# Designing a nanobody against an MPN domain-containing protein

The target is an MPN domain-containing protein from Bacteroidota.

Target sequence: MMPVFADLNHEEFWILILNTANRVIGKQIISKGGLAGTVADPKIIFKTALEHNAAFIILAHNHPSGNLKPSTQDLQLTKKLVEGGKMLDLQVLDHLILTDKGYYSFGDQGLI

Starting nanobody (both chains are numbered sequentially): EVQLLESGGGLVQAGDSLRLSCAASGRIDSNYAIGWFRQAPGKEREFVAAISWSSGSTYYADSVKGRFTISRDNAKNTVYLQMNSLKPEDTAIYYCAAFYIVTFDNGYLLVGFKYWGQGTQVTVSS

Predicted structure:
């Protein structure tokens, strides 16, 4: 997962695009922001996933600060994407927050 | 909600066999895998084996290949770990977990560890 990010000093938001067999068929950057945060638009995320024929997606972004705790914005975005995914039959399998010290998984915490 | 319950642990001698069971109560998504991790005293939890619900594909840690076999019984919603030729280094608490196996051209990644069992102790004496 760490090799996915091009610059750990800035927030990047990526999606992994999976087929029905949970095979990764693509990796797409959604947004790249400053050290204070990154804006990820649900419309762009779903557009990108559908354009790449995703059956499932995994969300990933980094926190340059090293803080593994999701922000309020991370929580709200994840909830919105999970619910939108149910409507589109495009399940969000997990959301990972990555730092140089480790990772946080929304799935591990029961938030997805 | 899904609950995972391990059974079949115990004390055995080196060279013996044991079969662990992981029974799931509730519904597990067809794209989940169920697998086993183990943790020996003073060591980090390590992957042992997994089986994908969707494909039936099996995955094994190098340390157990050829000795352990994972299988499933879909009618009973149960996954089995047959452990043969047990060694003292296999001594650990064995945990069942549900997760996703995500595959790449050159490997795989285990994600989405939402459900864990309570663990069952396996002790192998020399």
């Amino acid at each position: 997962m760490m090799p996915v990010f091009a610059d750990l000093n800035h927030e990047e938001f990526w999606i992994l695009i999976l087929n029905t067999a949970n095979r990764v068929i693509g990796k797409q950057i959604i947004s790249k922001g400053g050290l204070a945060g990154t804006v990820a638009d649900p419309k762009i995320i779903f557009k990108t996933a559908l354009e790449h024929n995703a059956a499932f997606i995994i969300l990933a972004h980094n926190h340059p600060s090293g803080n593994l705790k999701p922000s309020t914005q991370d929580l709200q975005l994840t909830k919105k994407l999970v619910e939108g995914g149910k409507m589109l039959d495009l399940q969000v399998l997990d959301h990972l927050i990555l730092t140089d010290k480790g990772y946080y998984s929304f799935g591990d915490q029961g938030l997805i | 909600e899904v609950q995972l319950l391990e059974s079949g642990g115990g004390l055995v001698q080196a060279g013996d066999s044991l079969r662990l069971s992981c029974a799931a109560s509730g519904r597990i998504d067809s794209n989940y895998a169920i697998g086993w991790f183990r943790q020996a005293p003073g060591k980090e939890r390590e992957f042992v084996a997994a089986i994908s619900w969707s494909s039936g594909s099996t995955y094994y840690a190098d340390s157990v290949k050829g000795r352990f076999t994972i299988s499933r019984d879909n009618a009973k919603n149960t996954v089995y770990l047959q452990m043969n030729s047990l060694k003292p280094e296999d001594t650990a608490i064995y945990y069942c977990a549900a997760f996703y196996i995500v595959t790449f051209d050159n490997g795989y990644l285990l994600v989405g560890f939402k459900y864990w069992g309570q663990g069952t102790q396996v002790t192998v004496s020399s």

All structures and binding effects here are computer predictions, not measurements.

## 1. N31D+I101S

What happens when the binder takes N31D in CDR1 and I101S in CDR3?

Prediction: The modelled interaction gets much weaker, and the starting design remains the baseline. N31 makes a backbone hydrogen bond to target N22 and rests against target F56, while I101 only grazes N22. The mutant cannot be placed reliably, so its contacts are unknown. A charge beside an aromatic ring may be costly, as may the loss of isoleucine's bulk, but the two swaps cannot be separated.

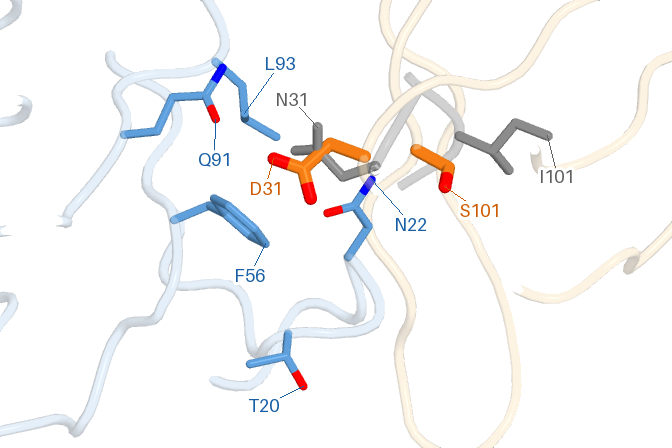
N31D+I101S laid onto the baseline pose near target N22 and F56, with old side chains gray, new ones orange and target residues blue. These views use one predicted model apiece and draw its polar contacts as dashes; the description keeps to bonds found in a majority of the models.

## 2. V102H+K114T

How does CDR3 respond to V102H+K114T?

Prediction: This pair weakens the modelled interaction and is dropped. In the baseline, V102 nestles against target L18 and I58, two hydrophobic strand residues. K114 lies against target G110 and hydrogen bonds to the backbone of target I112. No dependable pose emerges for the mutant. Histidine may be too large and polar for valine's patch, or threonine too short to stand in for lysine.

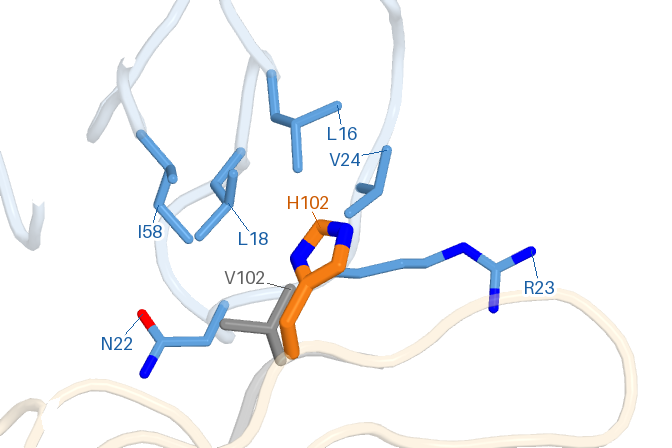
V102H laid onto the baseline pose, near target L18, V24 and I58.

## 3. F104Y

What does one added hydroxyl do, with F104Y in CDR3?

Prediction: The modelled interaction is essentially unchanged, so the baseline stays. F104 leans on target V24. Tyrosine keeps that contact and also reaches target M2, but its hydroxyl finds no hydrogen-bond partner on the target. An extra contact need not bring a predicted gain.

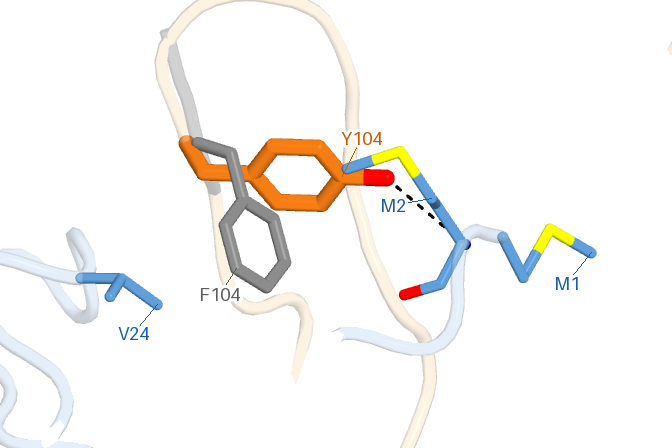
F104Y beside target M1, M2 and V24.

## 4. F104Y+D105S

What if F104Y comes together with D105S next door?

Prediction: Again the modelled interaction holds about level, and neither swap is kept. Serine gives up the salt bridge from binder D105 to target R23, and the binder adopts a different pose. Y104 now sits against target I58 and D94 instead of V24, hydrogen bonding to D94. These new contacts may offset the loss, so the result does not show that the salt bridge is dispensable in the original pose.

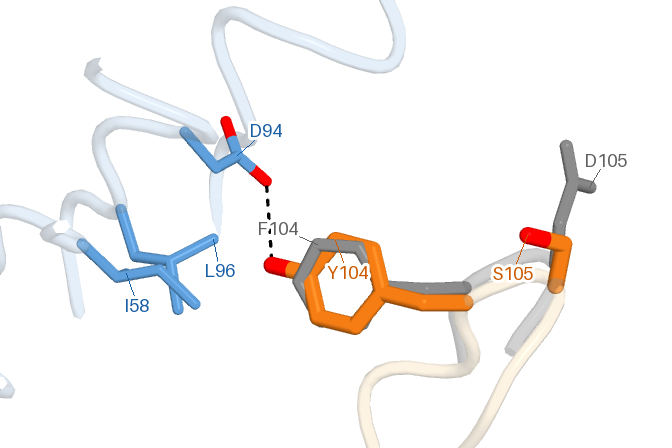
F104Y+D105S near target I58, D94 and L96, with the old binder laid onto the new pose.

## 5. G112R

Suppose the binder takes G112R, late in CDR3. What follows?

Prediction: A large weakening of the modelled interaction rules this mutant out. Binder G112 hydrogen bonds through its backbone to target D94. Arginine might seem a natural partner for that aspartate, yet the mutant has no convincing pose. Glycine probably allows a close approach or a backbone shape that a long side chain prevents.

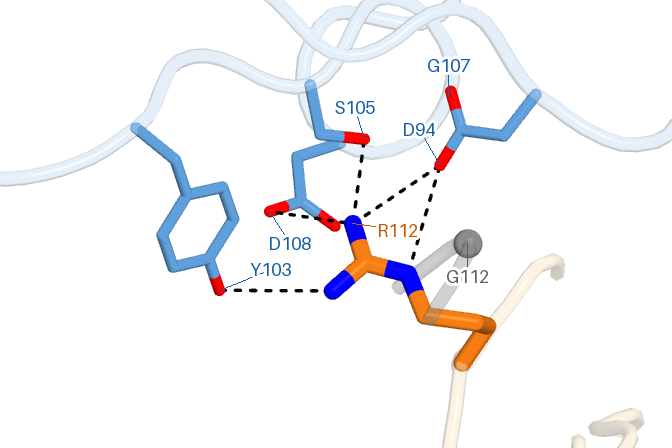
G112R with target D94, Y103, S105, G107 and D108.

## 6. F104L+L109A

What comes of shrinking two CDR3 side chains with F104L+L109A?

Prediction: There is no real change in the modelled interaction, and the baseline stands. Leucine at 104 still meets target V24, whereas alanine at 109 loses leucine's contact with target M1. Elsewhere, binder I101 gains a backbone hydrogen bond to target N22 and binder T103 settles against target R23, while binder V102 leaves target I58. The small gains and losses appear to cancel.

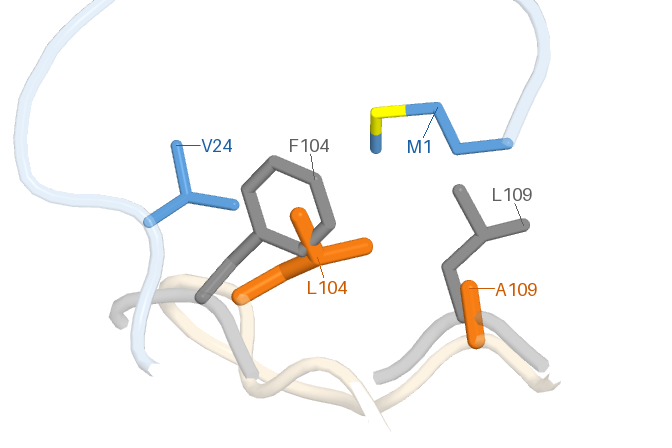
F104L+L109A beside target M1 and V24.

## 7. N31L+D105E

Where does N31L in CDR1, joined by D105E in CDR3, lead?

Prediction: The modelled interaction gets weaker, so the pair is discarded. At stake are the contacts of N31 with target N22 and F56, and the salt bridge from D105 to target R23. Leucine removes a polar amide, while glutamate keeps the charge on a longer arm. With the mutant's placement uncertain, either could be responsible. Both mutants that replace N31 lose ground, though each carries a second swap.

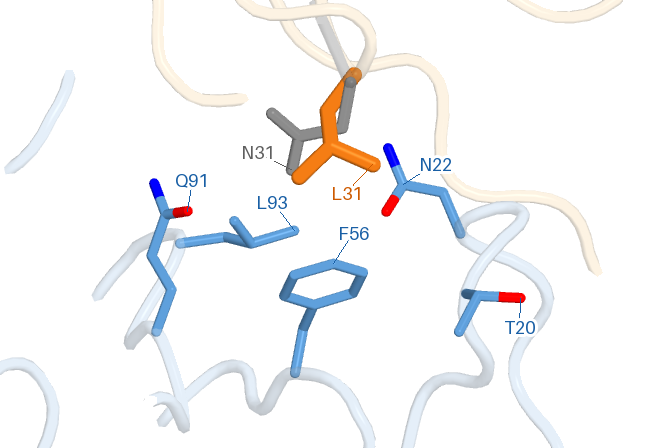
N31L near target T20, N22 and F56.

## 8. F104V

How does a small branched side chain fare in F104V?

Prediction: The modelled interaction stays much the same, and F104 is retained. Valine still touches target V24. As in mutant 6, binder I101 picks up a backbone hydrogen bond to target N22 and binder T103 contacts target R23, while binder position 109 loses target M1. Position 104 seems to accept nonpolar side chains of quite different sizes.

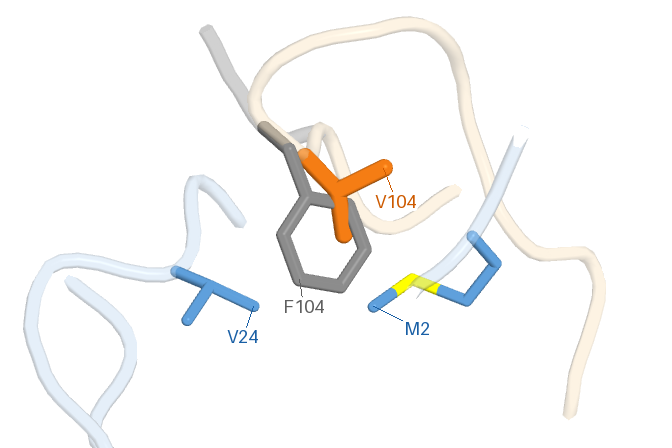
F104V beside target M2 and V24.

## 9. F113E

What happens when F113E trades a ring for an acid in CDR3?

Prediction: The modelled interaction gets stronger, and this mutant becomes the baseline. F113 makes a backbone hydrogen bond to target D108, whereas E113 lies against target G107 and G110. Binder K114 trades its hydrogen bond to the backbone of target I112 for a salt bridge with D108, and binder V111 comes to rest on target I58. Glutamate forms no salt bridge itself, so the benefit may come from letting its neighbours settle once the ring is gone.

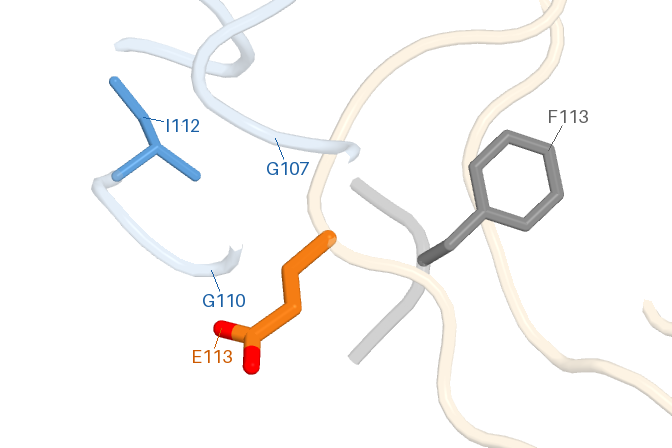
F113E near target G107, G110 and I112, with the old binder laid onto the new pose.

## 10. T103R+F104L

With E113 in place, what does T103R+F104L do in CDR3?

Prediction: The modelled interaction falls off sharply, and the baseline is unchanged. Binder T103 pairs backbone to backbone with target N22 and V24, and F104 here contacts target L16 and V24. The mutant finds no trustworthy pose. Since F104L is tolerated in mutant 6, arginine is the likelier cause, although it is never tested alone. Its bulk, or its charge near target R23, could disrupt the backbone pairing.

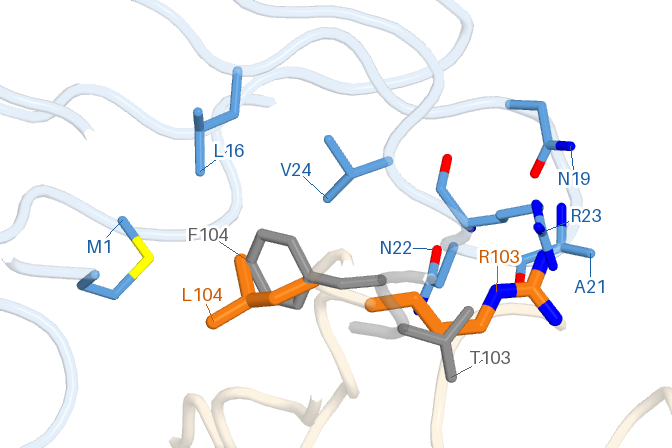
T103R+F104L laid onto the baseline pose, near target L16, N22, R23 and V24.

## 11. Y100F+V102L

What about two conservative CDR3 swaps, Y100F+V102L?

Prediction: Together they make the modelled interaction far weaker, and both are rejected. Phenylalanine keeps tyrosine's contact with target L93 but lacks the hydroxyl for the hydrogen bond to target Q91. Leucine keeps valine's contacts with target L18 and I58 and adds V24. The missing hydrogen bond is the visible loss, but leucine could also be crowding its site.

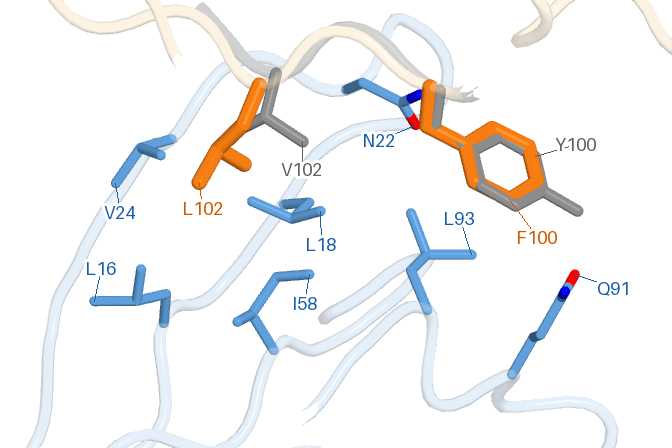
Y100F+V102L among target L18, V24, I58, Q91 and L93.

## 12. N106G+E113S

How do the smaller CDR3 residues of N106G+E113S perform?

Prediction: The modelled interaction strengthens, and both swaps pass into a new baseline. Binder position 106 has no lasting target contact as asparagine or glycine. At 113, glutamate's contacts with target G107 and G110 give way to a hydrogen bond from serine to the backbone of target I112. A negative charge is apparently unnecessary there, and a small polar group may suit the exposed backbone. Glycine could also help the loop turn, so neither swap gets sole credit.

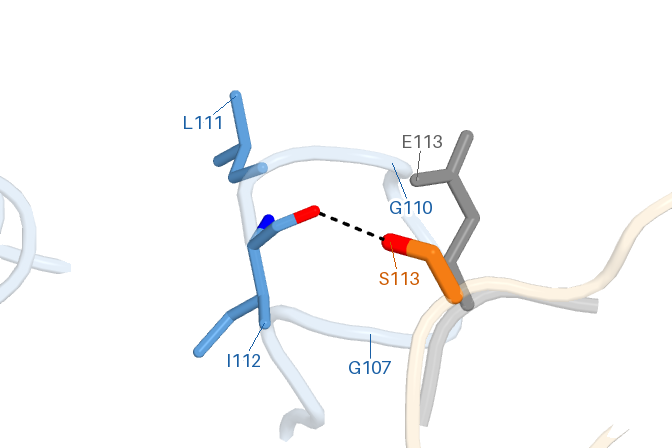
E113S beside target G107, G110, L111 and I112.

## 13. D29L

What is the effect of replacing a CDR1 acid through D29L?

Prediction: The modelled interaction hardly moves, and the swap is not adopted. Neither aspartate nor leucine at 29 keeps up any contact with the target, which probably explains why such different chemistry matters so little.

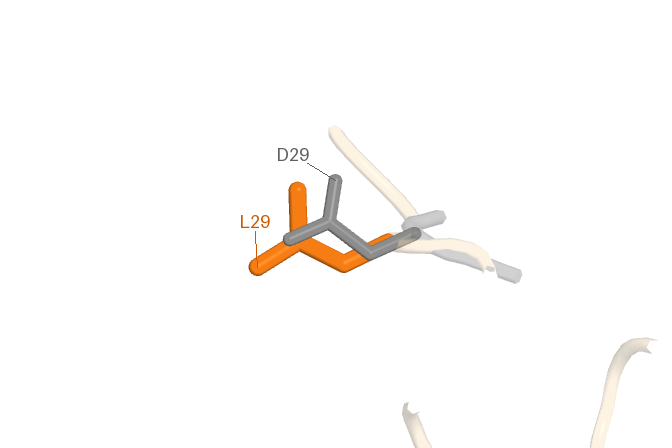
D29L, with no target residue close enough to be drawn.

## 14. D29L+A33S

What if A33S, also in CDR1, accompanies D29L?

Prediction: No clear shift appears in the modelled interaction, so the baseline holds. Neither binder position engages the target consistently, before or after. The new serine hydroxyl at 33 seems to have nothing on the target to bond with.

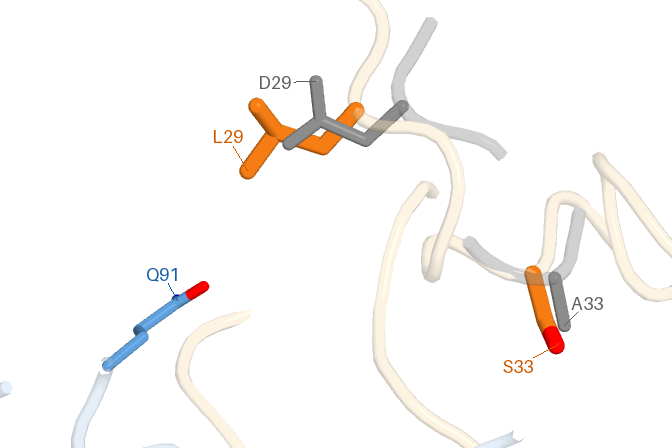
D29L+A33S, with target Q91 nearby.

## 15. A33S+L110P

How does A33S behave alongside L110P in CDR3?

Prediction: This time the modelled interaction weakens, and the mutant is set aside. Binder position 33 still makes no stable contact, and 110 goes from none to merely brushing target Y103. The losses lie elsewhere: binder I101 and S113 lose their hydrogen bonds to target N22 and I112, and binder V111 leaves target I58. Because A33S is harmless in mutant 14, proline is the main suspect, probably because its rigid ring reshapes the loop.

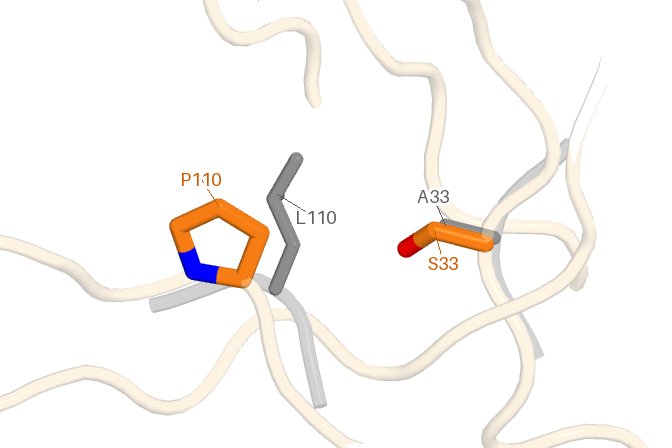
A33S+L110P, with no target residue near enough to be drawn.

## 16. S55G

What does S55G change in CDR2?

Prediction: It leaves the modelled interaction about where it is, and S55 stays. Neither serine nor glycine holds a contact with the target, and any added flexibility seems not to matter.

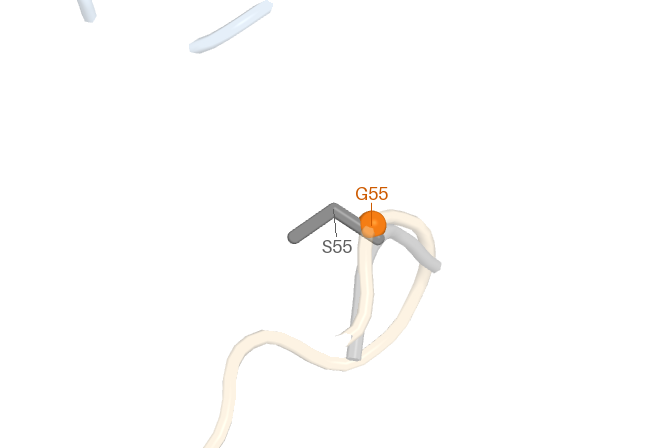
S55G, with no target residue within drawing distance.

## 17. Y100A+D105N

What results from Y100A+D105N in CDR3?

Prediction: The modelled interaction gets much weaker, and the baseline is kept. Alanine has neither the hydroxyl that bonds to target Q91 nor the ring that covers target L93. Asparagine lacks the charge for a salt bridge with target R23. The mutant cannot be positioned with confidence, and the swaps are not separable, but both mutants that replace Y100 suffer large losses.

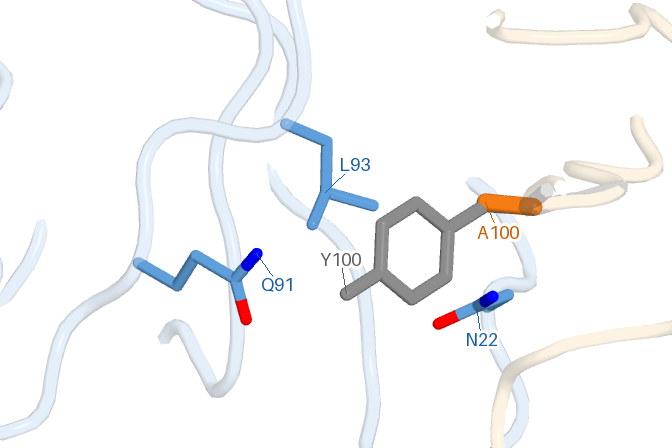
Y100A laid onto the baseline pose, near target N22, Q91 and L93.

## The resulting design

The best design is mutant 12, which differs from the start by N106G+F113S. Its modelled interaction is much stronger than the starting design's, and its interface is predicted with moderate confidence.

Final sequence: EVQLLESGGGLVQAGDSLRLSCAASGRIDSNYAIGWFRQAPGKEREFVAAISWSSGSTYYADSVKGRFTISRDNAKNTVYLQMNSLKPEDTAIYYCAAFYIVTFDGGYLLVGSKYWGQGTQVTVSS

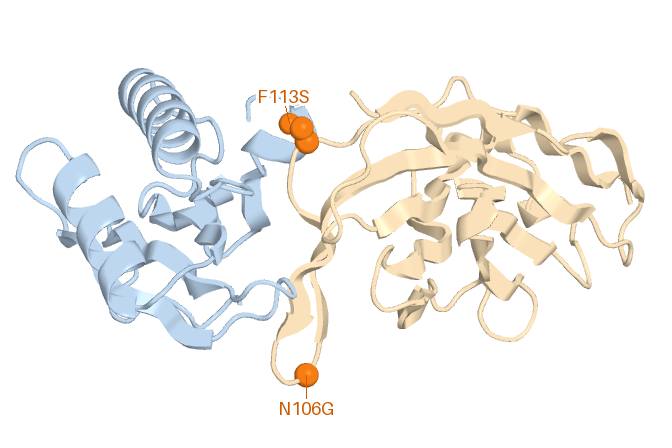
The whole final complex, with the target pale blue, the binder pale orange and the side chains that differ from the start as orange spheres.

## What does this target want from a binder?

The predictions favor an interface carried by CDR3, with help from N31 in CDR1 at target N22 and F56. At binder 100, they favor tyrosine, whose hydroxyl reaches target Q91 while its ring covers L93. At 102, a compact hydrophobic valine suits target L18 and I58. Binder I101 and T103 supply backbone hydrogen bonds to the target's N22 to V24 loop, and D105 offers an acid to target R23. Much of this evidence comes from paired swaps, so individual contributions remain uncertain.

Further along, the predictions favor binder V111 against target I58, glycine at 112 beside target D94, a small polar serine at 113 for the backbone of target I112, and lysine at 114 for target D108. Glycine at 106 accompanies that serine without touching the target steadily. Binder 104 accepts several hydrophobic or aromatic side chains, and the swaps tried at 29, 33 and 55 appear to matter little.

The predictions argue against arginine at binder 112 and phenylalanine at 113. Less directly, they discourage arginine at 103, proline at 110, larger residues at 102, and replacing N31 or Y100.